# Side-chain swaps in an antibody Fv against a cupin domain protein

The target is a cupin type-2 domain-containing protein from Nitrobacteraceae.

Target sequence: MQKLFLTSIIAMLISSAHAQGITRDELKRADLTGKDMDVIVTIVTVLPGENLPRHIHPGEEVVYVLDGAMLELPDGSQRQFPTGAATINIRNVPHAEFKVAGDKALKMLTVHIVDKGKPVTEVVK

Starting heavy chain (HC) and light chain (LC), each numbered sequentially: VH: QVQLVQSGAEVKKPGASVKVSCKAFGYTFTDYLIHWVRQAPGQGLEWVGWIRPKNGKTKYAQKFQGRVTMTRDTSISTAYMELSRLRSDDTAVYYCARQKVKKTGDGFDVWGQGTMVTVSS VL: DIQMTQSPSSVSASVGDRVTIACRASQDVEGFLNWYQQRPGKAPQLLIYAADNLQSGVPSRFSGSGSGTDFTLTINSLQPEDFATYYCQQTYWSPLTFGGGTKLEIK

All structures and binding effects here are model predictions rather than measurements, and experiments might show otherwise.

## The light-chain loops and the surroundings of target Asp75

The first variant has serine in place of HC Val101, tyrosine in place of LC Glu30 and glutamate in place of LC Thr91. In the starting design, Val101 lies against target Gln78 and pairs with its backbone, Thr91 touches target Asp75, and Glu30 has no lasting contact. Predicted affinity decreases sharply, and no reliable binding pose emerges. Repulsion between the new glutamate and target Asp75 is plausible, though the swaps cannot be judged separately.

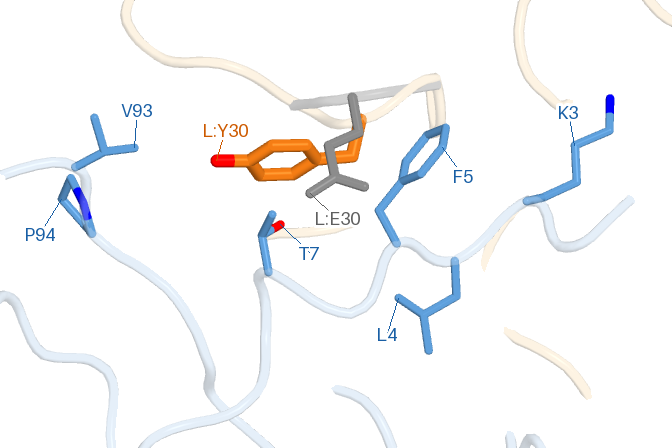
Tyrosine in place of LC Glu30, overlaid on the earlier pose, with the old side chain gray, the new one orange and target residues, including Val93 and Pro94, blue. Each close-up shows one of several predicted models, with close polar atoms joined by dashes; the text follows the consensus of the predictions, so the two can differ.

The next variant puts arginine in place of LC Glu30, glycine in place of LC Ala50 and phenylalanine in place of LC Leu96. Only Leu96 has a steady partner, target Asp75. The combination is predicted to be harmful, so the start remains the running best. The pose is uncertain, but a bulky ring may crowd that aspartate.

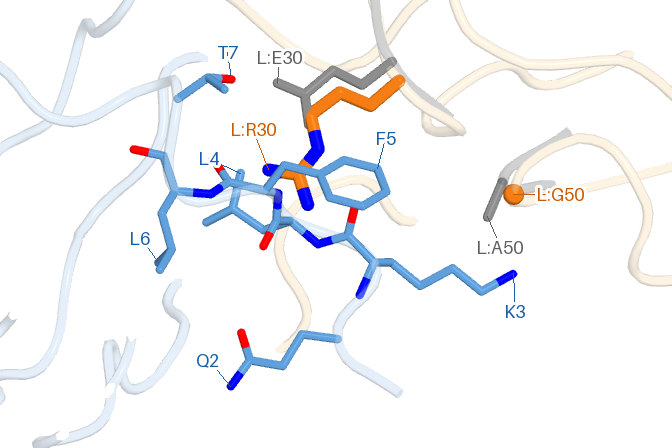
Arginine in place of LC Glu30 and glycine in place of LC Ala50, overlaid on the earlier pose near target Gln2 to Thr7.

Glycine in place of LC Trp93 removes a ring that rests against target Arg54, Pro94, His95 and Ala96. The swap is predicted to be harmless, but brings no gain and is not kept. Gly93 only grazes target Pro74, LC Tyr92 now meets target Arg54, and HC Thr104 loses its hydrogen bond to the backbone of target Gln78. The tyrosine may partly stand in for the missing ring.

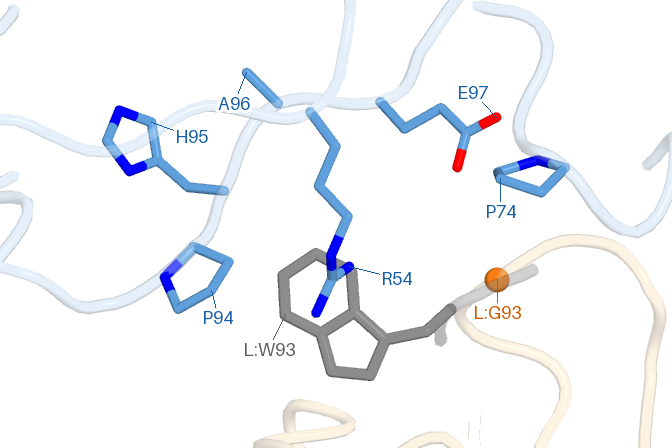
Glycine in place of LC Trp93, with target Arg54, Pro74 and Pro94 to Glu97.

Serine in place of HC Asp106 alters a CDR-H3 residue with no steady target contact. This variant is predicted to bind more tightly and becomes the running best. The serine has no partner either, so contacts do not explain the gain. Shedding a negative charge may help at a site that includes target Glu72, Asp75 and Glu97.

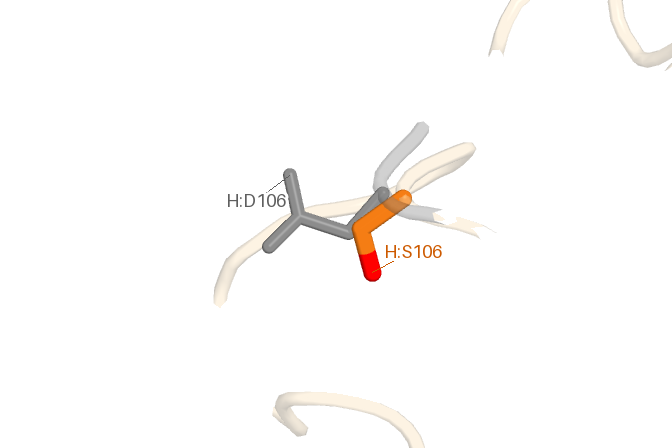
Serine in place of HC Asp106.

On that background come glutamate in place of HC Gln99, methionine in place of HC Phe108 and aspartate in place of LC Gly31. Gln99 hydrogen-bonds to target Asp75, while the others make no lasting contact. Predicted affinity decreases greatly, and the variant, which lacks a dependable pose, is dropped. Turning a hydrogen-bond donor into a carboxylate beside the aspartate probably contributes.

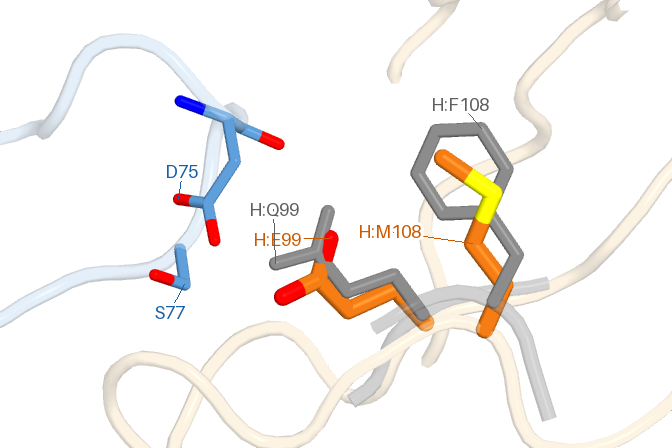
Glutamate in place of HC Gln99 and methionine in place of HC Phe108, with target Asp75 and Ser77.

Another variant combines arginine in place of LC Glu30, lysine in place of LC Asn53 and glycine in place of LC Trp93. Of these, only Trp93 engages the target in the running best, at Arg54 and Pro94. The set is predicted to be helpful and is carried forward. Arg30 hydrogen-bonds to the backbone of target Pro94, Lys53 finds no partner, and Gly93 merely brushes the surface. Backbone hydrogen bonds form from HC Gly105 to target Asp75 and from LC Asp1 to target Lys125, and LC Ile2 settles against target Arg54, although HC Lys59 loses its salt bridge to target Glu97. Removing the ring may let the light chain reseat while the arginine anchors it.

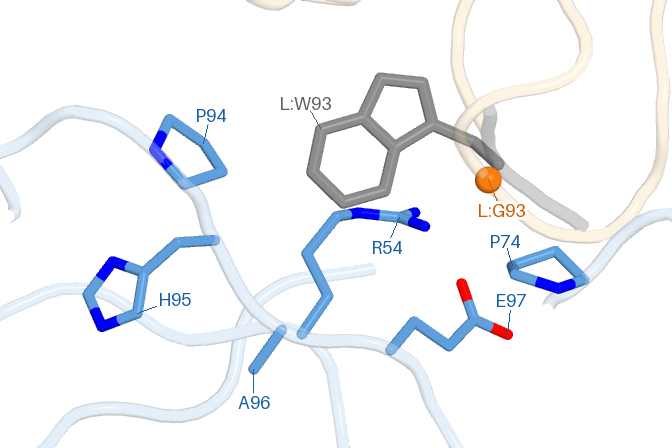
Glycine in place of LC Trp93, facing target Arg54, Pro74, Pro94 and Glu97.

## The heavy-chain loops and target Glu72 to Arg79

Isoleucine in place of HC Val101 is tried with arginine in place of HC Gly105 and valine in place of LC Thr91. Val101 pairs with the backbone of target Gln78, Gly105 bonds to target Asp75, and Thr91 lightly touches target Pro74 and Asp75. The variant is predicted to bind far more weakly and is discarded. No trustworthy pose shows why, but a long side chain may not fit where glycine brings the loop so close.

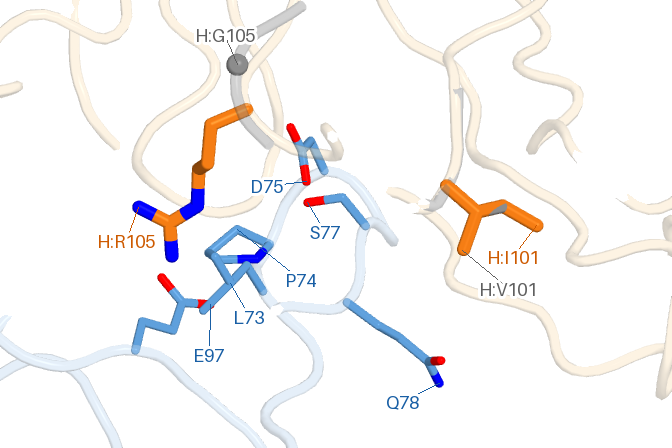
Isoleucine in place of HC Val101 and arginine in place of HC Gly105, overlaid on the earlier pose near target Asp75, Ser77 and Gln78.

Tyrosine in place of HC Leu33 enlarges a side chain that sits against target Gly76. This swap alone is predicted to be very harmful, and leucine stays. The complex has no well-defined pose. Because glycine lets a partner pack directly against the backbone, there may be room here for leucine but not for a longer, rigid ring.

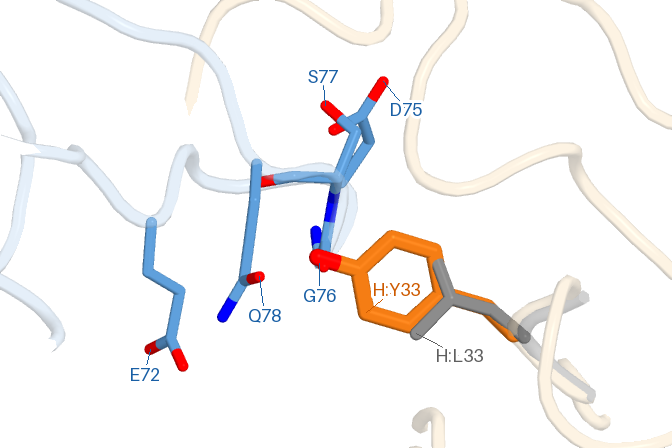
Tyrosine in place of HC Leu33, overlaid on the earlier pose near target Glu72 and Asp75 to Gln78.

Histidine in place of HC Lys100 changes a residue that only skims target Ser77. Predicted affinity increases, making this the running best. Histidine touches the serine just as lightly, while HC Lys57 loses its salt bridge to target Glu72 and HC Val101 its packing against target Gln78. These changes do not account for the improvement.

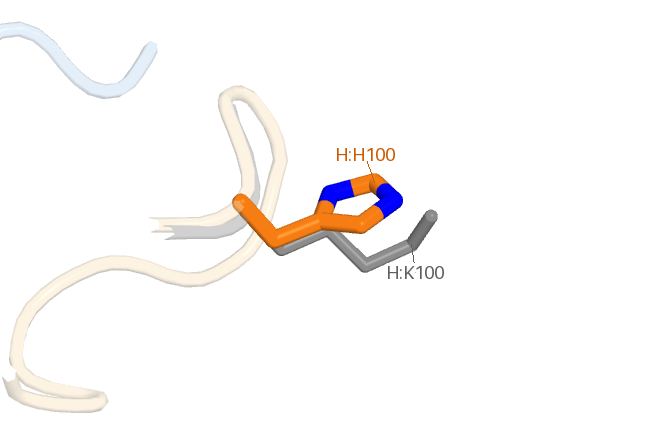
Histidine in place of HC Lys100.

In CDR-H2, serine in place of HC Asn55 shortens a residue without a steady partner. Predicted affinity is essentially unchanged, and the swap is not retained. The serine also makes no lasting contact, which likely explains the indifference.

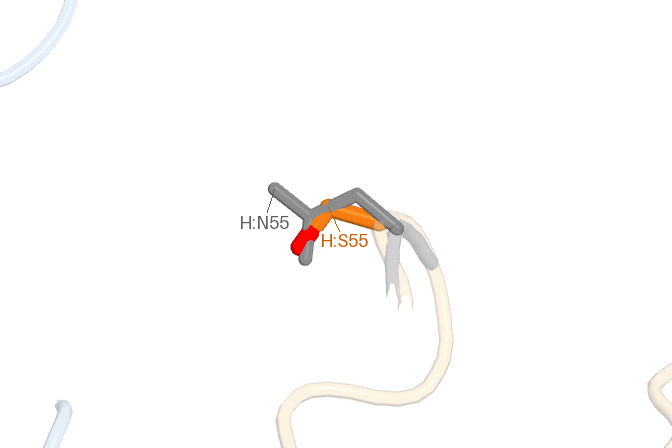
Serine in place of HC Asn55.

Next door, serine in place of HC Lys54 removes a charge that is likewise unengaged. This is predicted to be harmless, and the running best stands. No contact appears, suggesting that this charge contributes little.

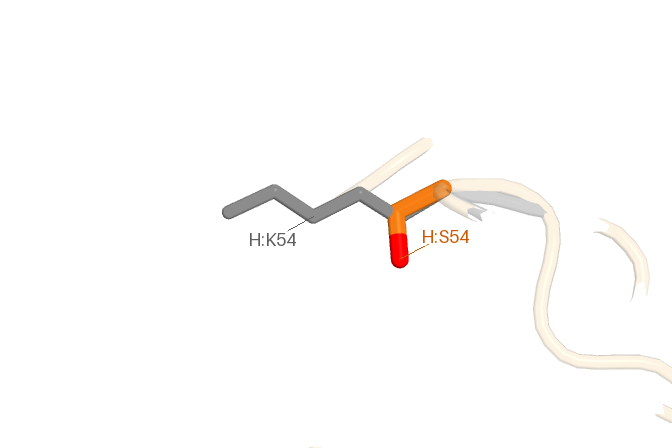
Serine in place of HC Lys54, with the old binder overlaid on the new pose.

## The contacts around target Asp75 and Pro94

A further variant has arginine in place of HC Gln99, glutamate in place of HC Thr104 and tryptophan in place of LC Gly93. Gln99 bonds to target Asp75, Thr104 touches target Leu73 and bonds to Ser77, and Gly93 grazes target Arg54, Pro74 and Glu97. The variant is predicted to bind more weakly and is set aside. Arg99 and Glu104 form salt bridges with target Asp75 and Arg79, respectively, and Trp93 covers target Arg54, Pro94, His95 and Glu97. However, the contacts gained earlier by HC Gly105, LC Asp1 and LC Ile2 disappear, which may outweigh the new pairings.

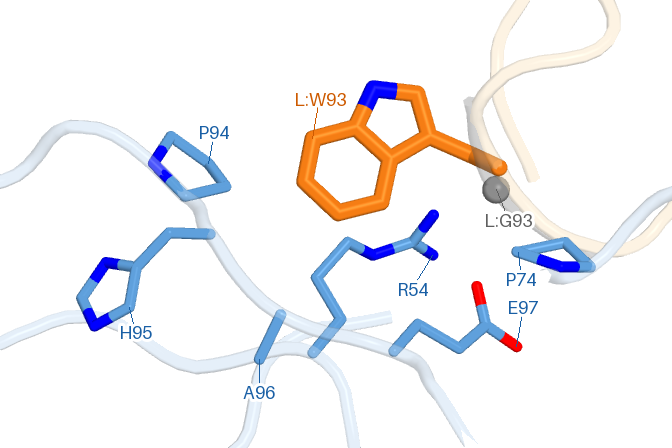
Tryptophan in place of LC Gly93, with target Arg54, Pro74 and Pro94 to Glu97.

Isoleucine in place of LC Arg30 changes the residue that hydrogen-bonds to the backbone of target Pro94. Predicted affinity decreases steeply, so arginine stays. Isoleucine makes no steady contact, LC Asp1 and Ile2 lose their holds on target Lys125 and Arg54, and HC His35 no longer presses against target Asp75, though HC Lys57 regains its salt bridge. A nonpolar side chain cannot donate a hydrogen bond, and the wider seating seems to suffer.

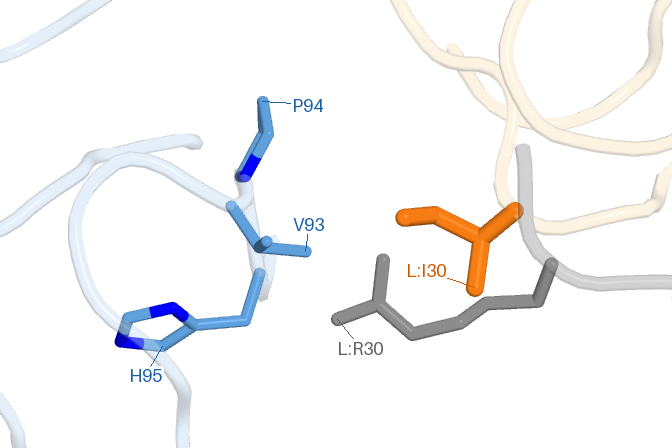
Isoleucine in place of LC Arg30, with target Val93, Pro94 and His95.

Arginine in place of HC His35 comes with histidine in place of HC Arg52 and aspartate in place of LC Tyr92. The old residues bond to the target backbone at Asp75, Gly76 and Pro94, respectively. Arg52 also forms a salt bridge with target Glu72 and touches Gln78, and Tyr92 leans on target Arg54. Together the swaps are predicted to be severely harmful and are rejected. No reliable pose remains, possibly because several anchors change at once.

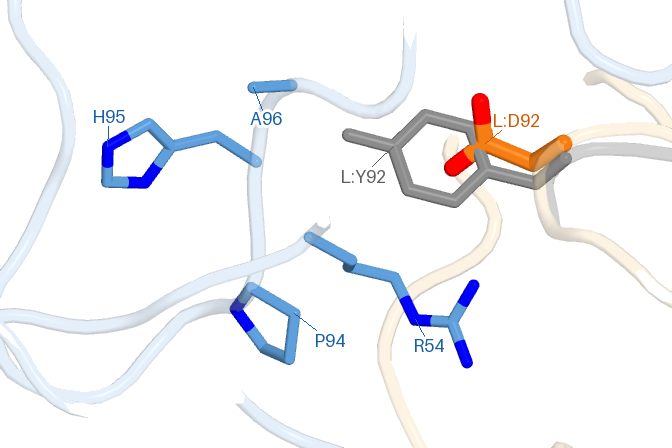
Aspartate in place of LC Tyr92, overlaid on the earlier pose near target Arg54 and Pro94 to Ala96.

The following variant uses glycine in place of HC Gln99, glutamate in place of LC Arg30 and phenylalanine in place of LC Gly93. Gln99 and Arg30 bond to target Asp75 and Pro94, respectively, whereas Gly93 makes only glancing contact. Predicted affinity decreases, leaving the running best unchanged. Gly99 and Glu30 have no steady partners. Phe93 lies against target Arg54 and Pro94, but LC Ile2 and Gln27 lose contacts with that arginine, and LC Asp1 its bond to target Lys125. Losing Arg30 and restoring a ring are both plausible causes.

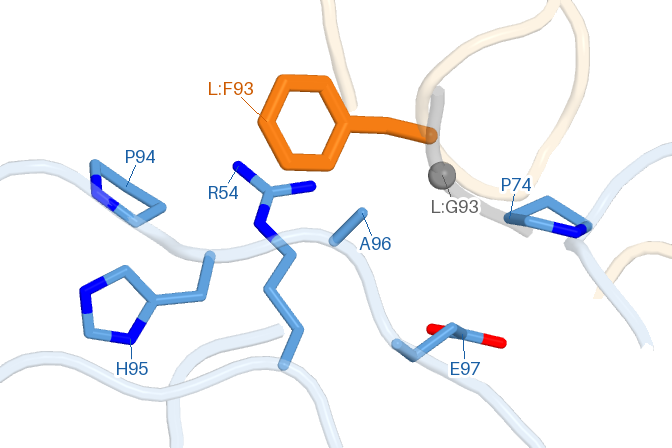
Phenylalanine in place of LC Gly93, with target Arg54, Pro74 and Pro94 to Glu97.

Histidine in place of LC Arg30 again alters the partner of the target Pro94 backbone. This variant is predicted to bind more weakly and is not adopted. Histidine preserves the hydrogen bond, and LC Tyr92 adds one to the backbone of target Ala96, so the contacts leave the loss unexplained. Arginine's reach or positive charge may matter too.

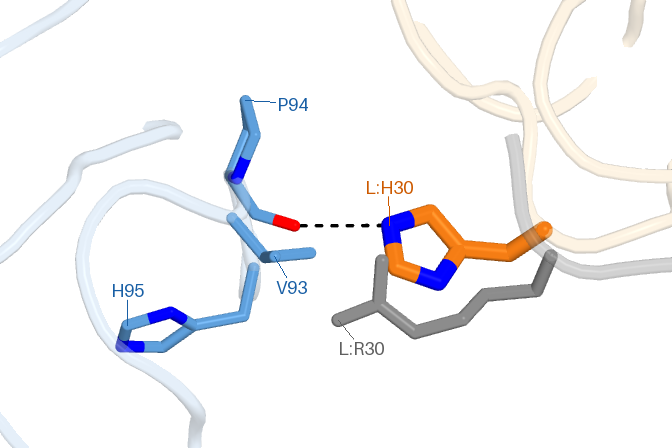
Histidine in place of LC Arg30, with target Val93, Pro94 and His95.

Glycine in place of HC Gln99 is then combined with proline in place of HC Thr104 and asparagine in place of LC Gly31. Gln99 bonds to target Asp75, Thr104 meets target Leu73 and Ser77, and Gly31 has no steady contact. The variant is predicted to bind more tightly and becomes the running best. Pro104 nestles against target Leu73, Ser77 and Arg79, while Gly99 and Asn31 have no lasting partners. Proline may add packing and stiffen the loop, although its effect is not isolated.

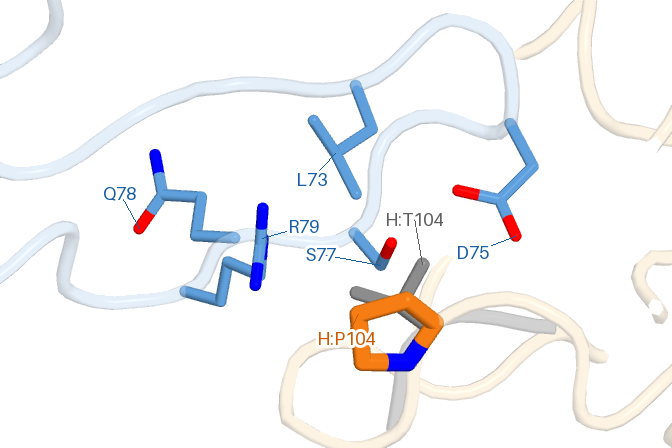
Proline in place of HC Thr104, with target Leu73, Asp75 and Ser77 to Arg79.

## The interface as a whole

That variant is the overall best, with a confidently modelled interface and much higher predicted affinity than the start. It carries HC Gly99, His100, Pro104 and Ser106, together with LC Arg30, Asn31, Lys53 and Gly93.

Final sequence: VH: QVQLVQSGAEVKKPGASVKVSCKAFGYTFTDYLIHWVRQAPGQGLEWVGWIRPKNGKTKYAQKFQGRVTMTRDTSISTAYMELSRLRSDDTAVYYCARGHVKKPGSGFDVWGQGTMVTVSS VL: DIQMTQSPSSVSASVGDRVTIACRASQDVRNFLNWYQQRPGKAPQLLIYAADKLQSGVPSRFSGSGSGTDFTLTINSLQPEDFATYYCQQTYGSPLTFGGGTKLEIK

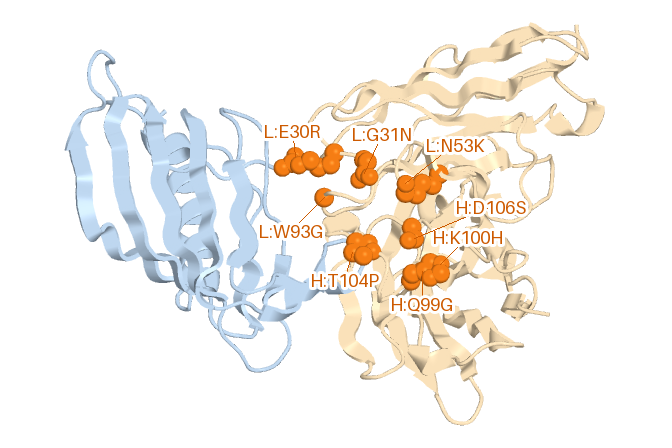
The final complex, with the target pale blue, the binder pale orange and side chains that differ from the start as orange spheres.

The predictions favor a binder that closely encloses target Glu72 to Arg79. HC His35, Trp50 and Gly105 and LC Leu96 surround target Asp75, the positive HC Arg52 pairs with target Glu72, and the aliphatic HC Leu33 fits against target Gly76. HC Val101 supplies backbone pairing and HC Pro104 compact packing, while a side chain at HC 99 appears dispensable in this setting. Around target Arg54 and Pro94, the favored arrangement has arginine at LC 30, the polar LC Gln27, the aromatic LC Tyr92 and, in their company, glycine at LC 93, with the start of the light chain reaching the target. Away from direct contact, serine is preferred to aspartate at HC 106, and histidine to lysine at HC 100.

The predictions most clearly disfavor tyrosine at HC 33 and isoleucine or, less severely, histidine at LC 30. Combined swaps also caution against added acid or bulk beside target Asp75, and against new salt bridges or aromatic packing that come at the cost of backbone hydrogen bonds.